# Substitutions in a nanobody against a histidine kinase

The target is a histidine kinase from the Terrabacteria group, possibly a single domain of it.

Target sequence: MAGYSVPTRETDPVHTVRTVGRLAQMVLELRDEYVRDPRPDTLDQIIRRLDEINRLSLELKRRQELDAEGADESETSDDEN

Starting nanobody, numbered sequentially along the chain: EVQLVESGGGLVQPGGSLRLSCAASGFTPAIDAMGWFRQAPGQEREFVALINWVRESTDYSDSAKGRFTISRDNAKNTVYLQMNSLKPEDTGVYFCAATDNLGYDLKRGEAKYWGQGTQVTVSS

Folding the sequences together gives this model.
Amino acid sequence: MAGYSVPTRETDPVHTVRTVGRLAQMVLELRDEYVRDPRPDTLDQIIRRLDEINRLSLELKRRQELDAEGADESETSDDEN
Amino acid sequence: EVQLVESGGGLVQPGGSLRLSCAASGFTPAIDAMGWFRQAPGQEREFVALINWVRESTDYSDSAKGRFTISRDNAKNTVYLQMNSLKPEDTGVYFCAATDNLGYDLKRGEAKYWGQGTQVTVSS
Repeated sequence: MAGYSVPTRETDPVHTVRTVGRLAQMVLELRDEYVRDPRPDTLDQIIRRLDEINRLSLELKRRQELDAEGADESETSDDEN
Repeated sequence: EVQLVESGGGLVQPGGSLRLSCAASGFTPAIDAMGWFRQAPGQEREFVALINWVRESTDYSDSAKGRFTISRDNAKNTVYLQMNSLKPEDTGVYFCAATDNLGYDLKRGEAKYWGQGTQVTVSS
């Protein structure tokens, strides 16, 4: 992990976390609109943003699991399986 | 309903600059990306620039890179296209476009909302 190249902006975990934050802000704005005027299309937009947050959350979780696996892999140096 | 209104087009000499504006009104909380397309007579509409504020990204066509800058005024639901070093080949009608589909299709011209367009003419 020498860092001679960095991830692109779209694969950077910091960028992903910022994107989650902006999606959450959109959900809050859509929430205010839905409470004021509960329309099915507004609800659909809330659901779309929540679905995207979930996808990004799963991406972050996979990155954490790969980092943990990399650390554990060094303990078994022989790669028996 | 969302409405997009472009302004700022006009006639300019080569090497000049223009700033286009696109104001979004109506139900805007779902808009996640906006962009600019252009069309010269007899040609297909082509992508110029986009801004996606959910992903904090901008993208430009090869012809726009280095000369054009897209930006957004969140308080006014307005995006701008600053066009510098204009060339005769930049001539055309510039259309504002917007999407509520997380910006995935905007670059391909599959926008949900379109403006009426503003004419940009670059000529000596």

All structures and binding effects described here are computed, and none is measured.

## Variant 1: Pro29→Thr and Ala30→His

In the binder's CDR1, Pro29 rests against target Leu30, while Ala30 touches target Gln45 and has a backbone hydrogen bond with Arg49. Predicted affinity following Pro29→Thr and Ala30→His turns out far lower, so the starting design remains the reference, the best design so far. No reliable bound structure emerges, and neither substitution can be singled out.

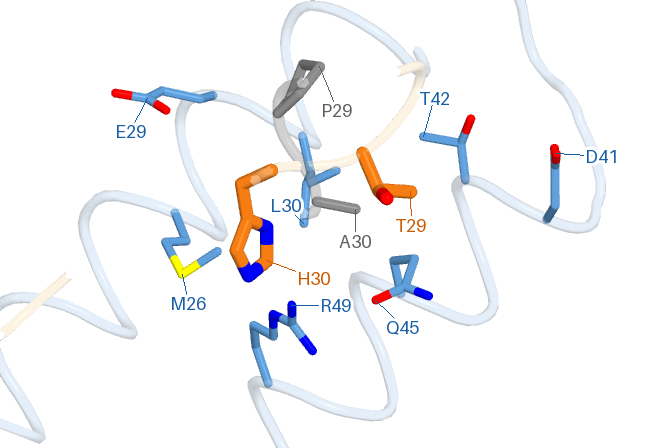
Pro29→Thr and Ala30→His overlaid on the reference pose, with old side chains gray, new ones orange, and target residues including Leu30, Gln45 and Arg49 blue. These views use one predicted model apiece and draw its polar contacts as dashes; the text goes by what most predictions agree on, which may be fewer bonds.

## Variant 2: Pro29→Thr and Glu56→Asp

Pro29→Thr, beside target Leu30, now accompanies Glu56→Asp in CDR2, where the glutamate forms salt bridges with target Arg9, Arg18 and Arg22. In this variant, modelled binding is weaker than in the reference. Its contacts are uncertain. Aspartate keeps the charge with a shorter reach, but its effect cannot be separated from the threonine's.

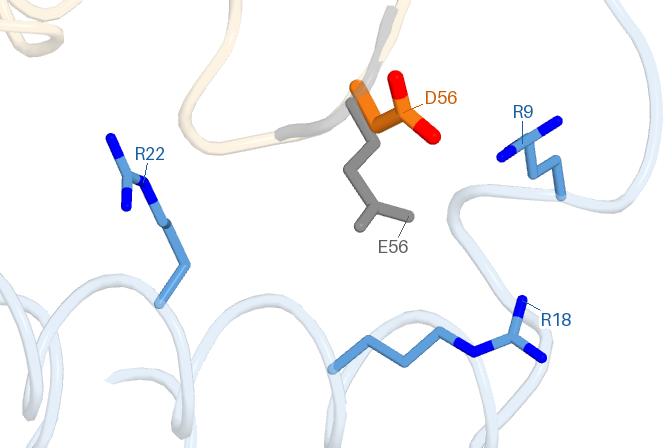
Glu56→Asp beside target Arg9, Arg18 and Arg22.

## Variant 3: Arg55→Gly, Glu56→Asp and Asp105→Asn

Binder Arg55 pairs with target Glu52 and has backbone hydrogen bonds with Arg9 and His15. Binder Glu56 faces the target's arginines, while Asp105 in CDR3 has no lasting contact. Computationally, the binder carrying Arg55→Gly, Glu56→Asp and Asp105→Asn binds much less favorably than the reference. It cannot be placed reliably, perhaps because glycine removes a salt bridge and loosens the loop.

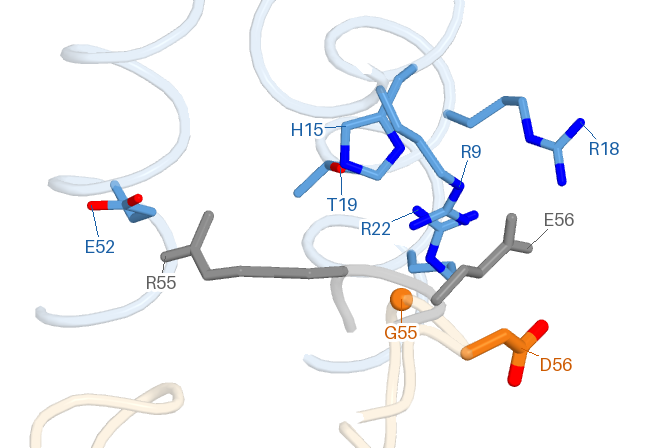
Arg55→Gly and Glu56→Asp overlaid on the reference pose, near target Arg9, Arg22 and Glu52.

## Variant 4: Asn101→Ser and Leu102→Lys

Asn101→Ser shortens a CDR3 residue that hydrogen-bonds to target Arg48, and Leu102→Lys adds charge where leucine leans on target Glu52. Predicted affinity worsens. The binding geometry is unresolved, but any attraction between lysine and that glutamate may be outweighed by repulsion from target Arg48 and Arg49.

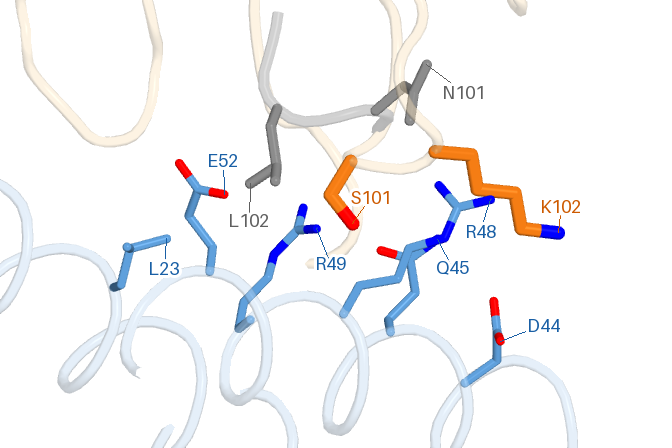
Asn101→Ser and Leu102→Lys overlaid on the reference pose, near target Arg48, Arg49 and Glu52.

## Variant 5: Val54→Gln, Ser57→Tyr and Asn101→Asp

Binder Val54 sits against target Leu23 and Met26, Ser57 grazes target Arg9, and Asn101 bonds to target Arg48. Together, Val54→Gln, Ser57→Tyr and Asn101→Asp are predicted to be a strongly affinity-reducing change. The model settles on no dependable complex. One possible cost is placing a polar amide on a hydrophobic patch.

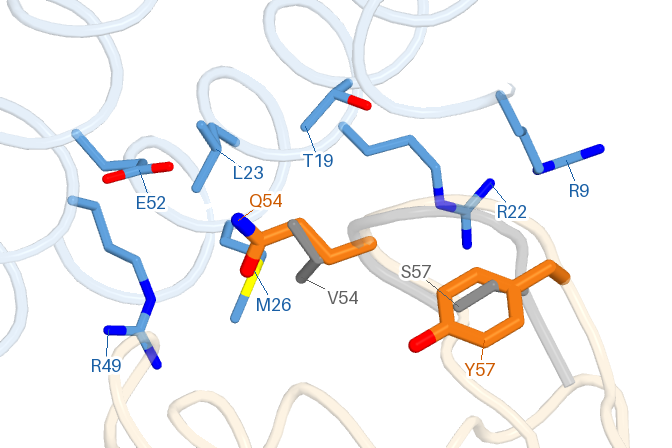
Val54→Gln and Ser57→Tyr with target Arg9, Leu23 and Met26.

## Variant 6: Phe27→Val, Glu56→Tyr and Leu102→Gln

The binder's Phe27 lies against target Leu30, Glu33 and Thr42, its Glu56 pairs with the arginines, and its Leu102 touches target Glu52. Predicted affinity after Phe27→Val, Glu56→Tyr and Leu102→Gln turns out far lower. No new contacts can be trusted, though giving up nonpolar surface and salt bridges together could explain the drop.

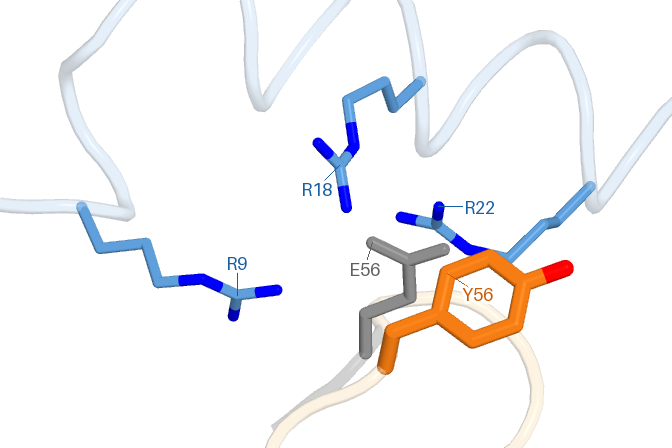
Glu56→Tyr overlaid on the reference pose, near target Arg9, Arg18 and Arg22.

## Variant 7: Trp53→Leu and Arg55→Ser

In CDR2, Trp53 has a backbone hydrogen bond with target Arg22, and Arg55 pairs with target Glu52. With Trp53→Leu and Arg55→Ser, the modelled association is weaker than in the reference. The binder's placement is uncertain. Serine cannot supply the salt bridge, and leucine may support the loop differently from tryptophan.

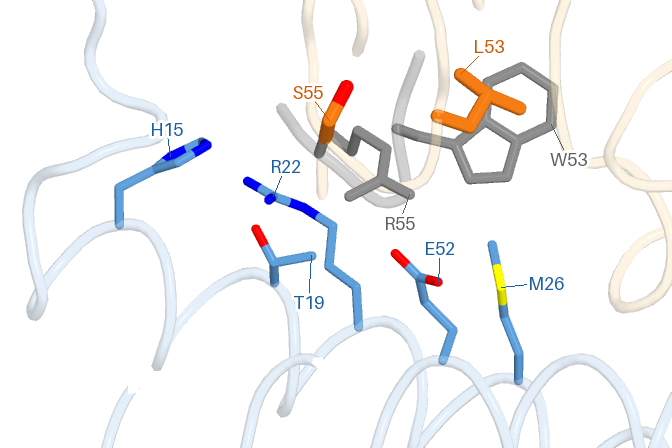
Trp53→Leu and Arg55→Ser with target Arg22, Met26 and Glu52.

## Variant 8: Val54→Ile and Tyr104→Arg

Val54→Ile enlarges the side chain against target Leu23 and Met26, while Tyr104→Arg replaces a hydrogen-bond partner of target Glu52. Computationally, this variant binds comparably to the reference, and it is not carried forward.

Binder Ile54 keeps the hydrophobic contacts and gains a backbone hydrogen bond with target Arg22, whereas Arg104 finds no stable partner. The patch seems to tolerate a similar branched side chain, although a gain at one position could mask a loss at the other.

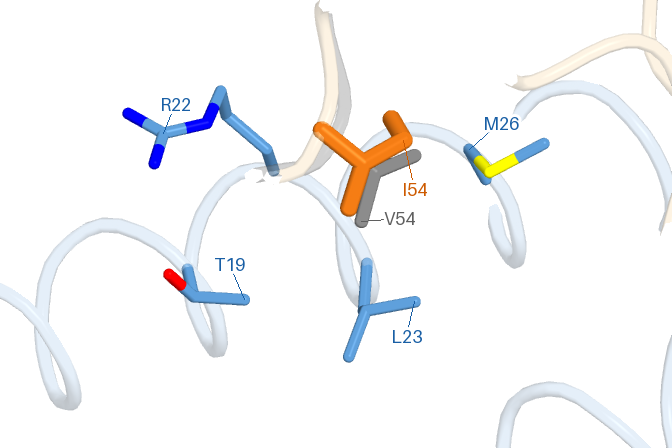
Val54→Ile beside target Arg22, Leu23 and Met26.

## Variant 9: Arg55→Gly, Asp100→Trp and Asp105→Ala

Binder Asp100 touches and hydrogen-bonds to target Gln45, with a backbone bond to Arg48. Asp100→Trp comes with Arg55→Gly, opposite target Glu52, and Asp105→Ala, at a position without steady contact. Expected affinity worsens sharply. No convincing complex forms in the model, plausibly because of the lost salt bridge and the added bulk at a polar site.

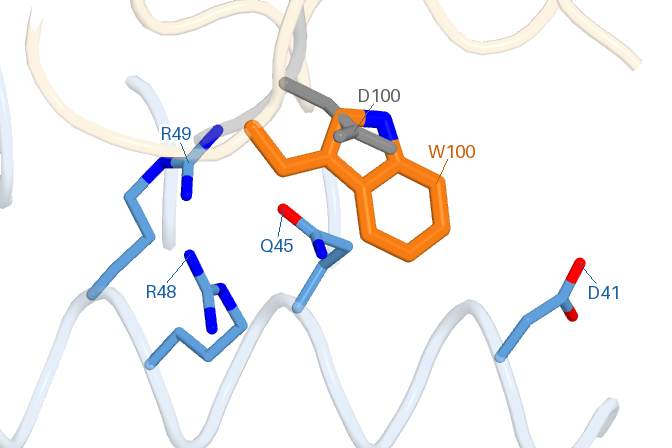
Asp100→Trp with target Gln45, Arg48 and Arg49.

## Variant 10: Pro29→Ile, Val54→Trp and Leu102→Ser

These binder positions all provide packing: Pro29 with target Leu30, Val54 with target Leu23 and Met26, and Leu102 with target Glu52. Combining Pro29→Ile, Val54→Trp and Leu102→Ser is computed to reduce affinity greatly. The arrangement is unresolved, but tryptophan may be too large for the valine's site, and serine offers little packing surface.

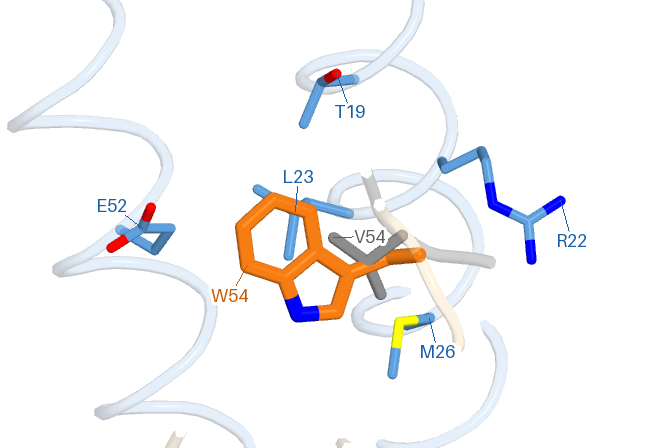
Val54→Trp beside target Leu23 and Met26.

## Variant 11: Ala30→Trp, Asp32→Trp and Arg55→Gln

Binder Asp32 touches target Met26 and forms a salt bridge with Arg49. Binder Ala30 and Arg55 meet target Gln45 and Glu52, respectively. Predicted affinity following Ala30→Trp, Asp32→Trp and Arg55→Gln comes out lower. With no trustworthy structure, a tentative reading is that added aromatic surface fails to make up for lost charge pairs.

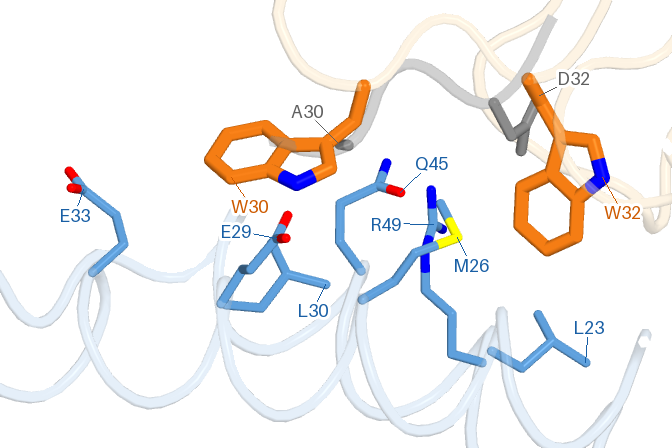
Ala30→Trp and Asp32→Trp with target Met26, Gln45 and Arg49.

## Variant 12: Phe27→Ile and Asp32→Lys

Phe27→Ile removes the ring against target Leu30, Glu33 and Thr42, and Asp32→Lys reverses the charge paired with target Arg49. In this variant, binding is predicted to be weaker than in the reference. Its contacts cannot be assigned, but lysine would probably repel the arginine that aspartate attracts.

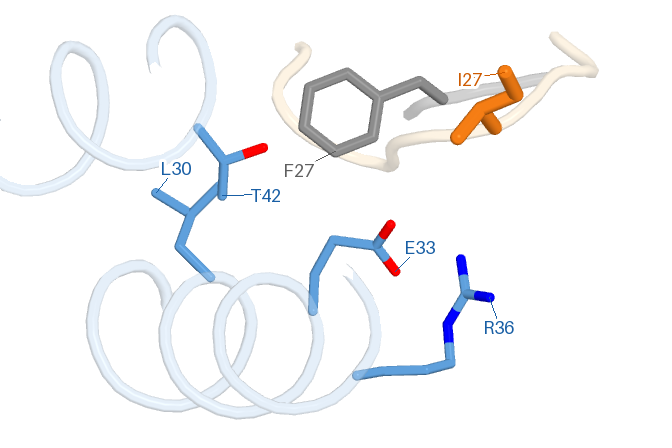
Phe27→Ile overlaid on the reference pose, near target Leu30, Glu33 and Thr42.

## Variant 13: Phe27→Leu, Asp32→Phe and Val54→Tyr

Phe27→Leu trims the residue against target Leu30. Asp32→Phe and Val54→Tyr put rings at positions touching target Met26. In the model, this binder compares unfavorably with the reference and has no well-defined placement. Losing the salt bridge to target Arg49 and crowding the hydrophobic patch are both plausible causes.

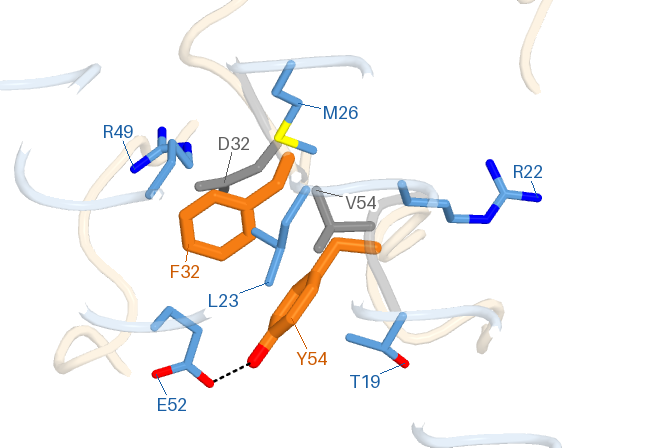
Asp32→Phe and Val54→Tyr with target Leu23, Met26 and Arg49.

## Variant 14: Phe27→Ala, Val54→Pro and Ser57→Ala

Phe27→Ala and Val54→Pro alter the binder's contacts with target Leu30, Leu23 and Met26, while Ser57→Ala changes a residue that only brushes target Arg9. Predicted affinity falls steeply. The bound geometry is unclear, but alanine cannot cover the same surface as phenylalanine, and proline may distort CDR2.

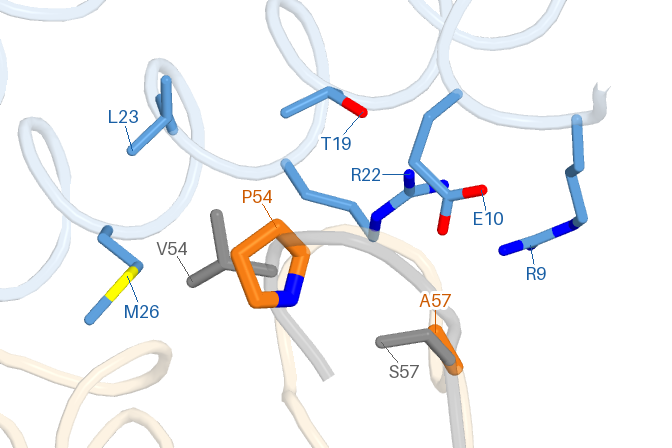
Val54→Pro and Ser57→Ala overlaid on the reference pose, near target Arg9, Leu23 and Met26.

## Variant 15: Glu56→Asp and Asp100→Asn

Glu56→Asp shortens the acid facing target Arg9, Arg18 and Arg22, and Asp100→Asn neutralizes the one beside target Gln45 and Arg48. The pair is predicted to enhance affinity, and this variant becomes the reference.

Binder Asp56 keeps its salt bridge and backbone bond with target Arg9 and still touches Arg22, but its other salt bridges disappear. Binder Asn100 trades the hydrogen bond to target Gln45 for one to Arg48 and adds a backbone bond to Arg49. Binder Arg55 loses its bond to target His15. The new CDR3 bonds may outweigh these losses, though neither substitution is tested alone.

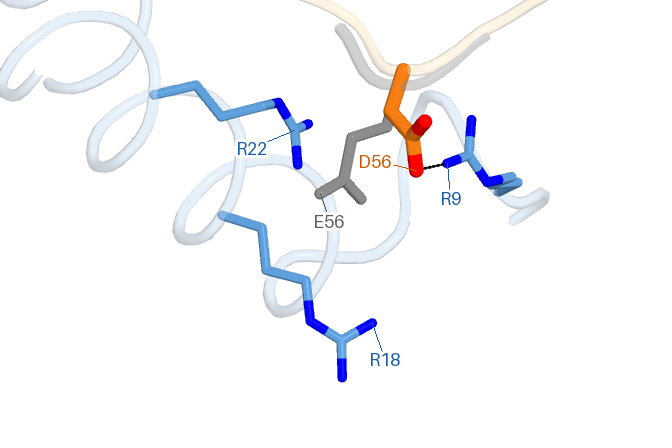
Glu56→Asp with target Arg9, Arg18 and Arg22.

## Variant 16: Ala30→His and Ser57→Glu

In the new reference, binder Ala30 still meets target Gln45 and Arg49, and Ser57 skims target Arg9. Computed affinity following Ala30→His and Ser57→Glu turns out lower. His30 keeps the alanine's contacts, Glu57 hardly reaches target His15, and binder Phe27 loses its packing with target Leu30 and Thr42. The likely cost is packing surrendered with no new bonds in return.

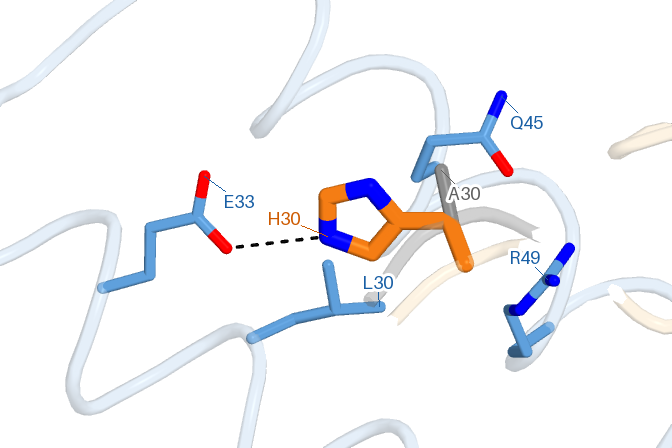
Ala30→His with target Leu30, Glu33, Gln45 and Arg49.

## Variant 17: Ile31→Val, Asp56→Gln and Asn100→His

Binder Ile31 lightly contacts target Met26, Asp56 pairs with target Arg9, and Asn100 engages target Gln45, Arg48 and Arg49. With Ile31→Val, Asp56→Gln and Asn100→His, predicted binding is far weaker than in the reference. No reliable complex results. Glutamine forfeits the salt bridge, and histidine may fit poorly in the asparagine's place.

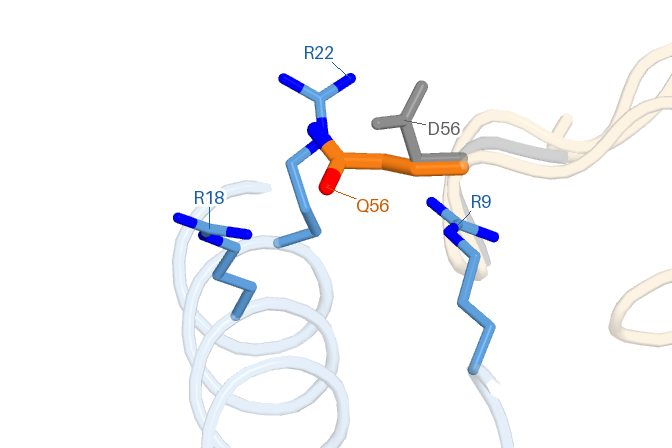
Asp56→Gln beside target Arg9, Arg18 and Arg22.

## Variant 18: Thr28→Ile, Pro29→Thr and Ala30→His

In the reference's CDR1, Thr28 has no persistent contact, Pro29 only grazes target Met26 and Leu30, and Ala30 meets target Gln45 and Arg49. Computationally, the binder carrying Thr28→Ile, Pro29→Thr and Ala30→His binds far more favorably, and it becomes the reference.

Thr29 and His30 both hydrogen-bond to target Glu33. His30 also bonds to target Thr42, nestles against Asp41, Thr42 and Gln45, and keeps the backbone bond with Arg49. Binder Phe27 leaves target Leu30 and Thr42 for Arg39, binder Asp32 gains packing with target Arg49, and binder Asn100 gains a backbone bond with target Gln45.

This polar network probably explains the gain. Yet the same threonine and histidine fare very poorly in variant 1, so their value seems to depend on Ile28, the inherited Asp56 and Asn100, or both. Ile28 has no steady target contact, so any contribution may come through loop shape.

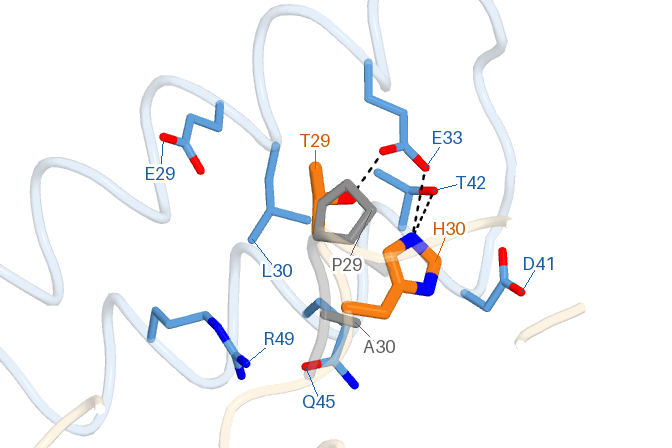
Pro29→Thr and Ala30→His with target Glu33, Asp41, Thr42 and Gln45.

## Variant 19: Asp56→Glu and Asn100→Trp

Asp56→Glu restores the longer acid opposite target Arg9, and Asn100→Trp replaces a residue that has backbone bonds with target Gln45 and Arg48. Predicted affinity worsens greatly, and the reference stands.

Glu56 regains a salt bridge with target Arg22. Trp100 lies against target Gln45 and Arg48 but exchanges those backbone bonds for one with Arg49, while binder Leu102 loses its packing against target Arg48. The large ring may disturb CDR3, which would also fit variant 9, although neither variant isolates it.

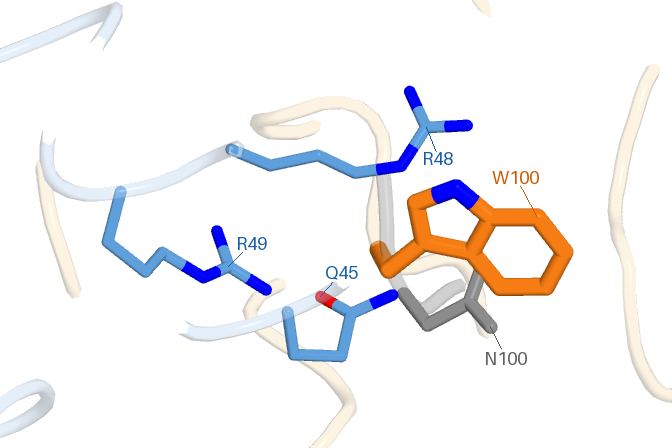
Asn100→Trp beside target Gln45, Arg48 and Arg49.

## What this target wants from a binder

The best design is variant 18, which carries Thr28→Ile, Pro29→Thr, Ala30→His, Glu56→Asp and Asp100→Asn. It is predicted to bind far better than the start, with a confidently modelled interface.

Final sequence: EVQLVESGGGLVQPGGSLRLSCAASGFITHIDAMGWFRQAPGQEREFVALINWVRDSTDYSDSAKGRFTISRDNAKNTVYLQMNSLKPEDTGVYFCAATNNLGYDLKRGEAKYWGQGTQVTVSS

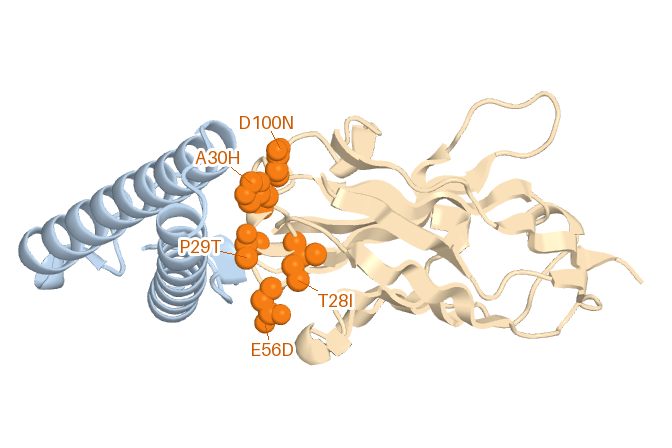
The final complex, with the target pale blue, the binder pale orange and side chains that differ from the start as orange spheres.

In CDR1, the predictions favor hydrogen-bonding side chains at positions 29 and 30, facing target Glu33 and Thr42, in the company of Ile28, Asp56 and Asn100. They also favor keeping binder Asp32 opposite target Arg49 and binder Phe27 against target Arg39.

In CDR2, they favor a modest, branched hydrophobic residue at 54 for target Leu23 and Met26, arginine at 55 for target Glu52, and an acid at 56 for target Arg9. In CDR3, they favor a compact polar residue at 100 beside target Gln45 and Arg48, and leucine at 102 against target Arg48, Arg49 and Glu52. Possible repulsions remain between binder Glu1 and target Asp41, and between binder Arg55 and the target's own Arg55.

The predictions disfavor variants that put rings at binder positions 54 or 100, remove the charges at 32, 55 or 56, shrink Phe27, or make 102 polar. Because every variant combines substitutions, these preferences are inferences, and a substitution that fares poorly in one setting can belong to a favorable combination in another.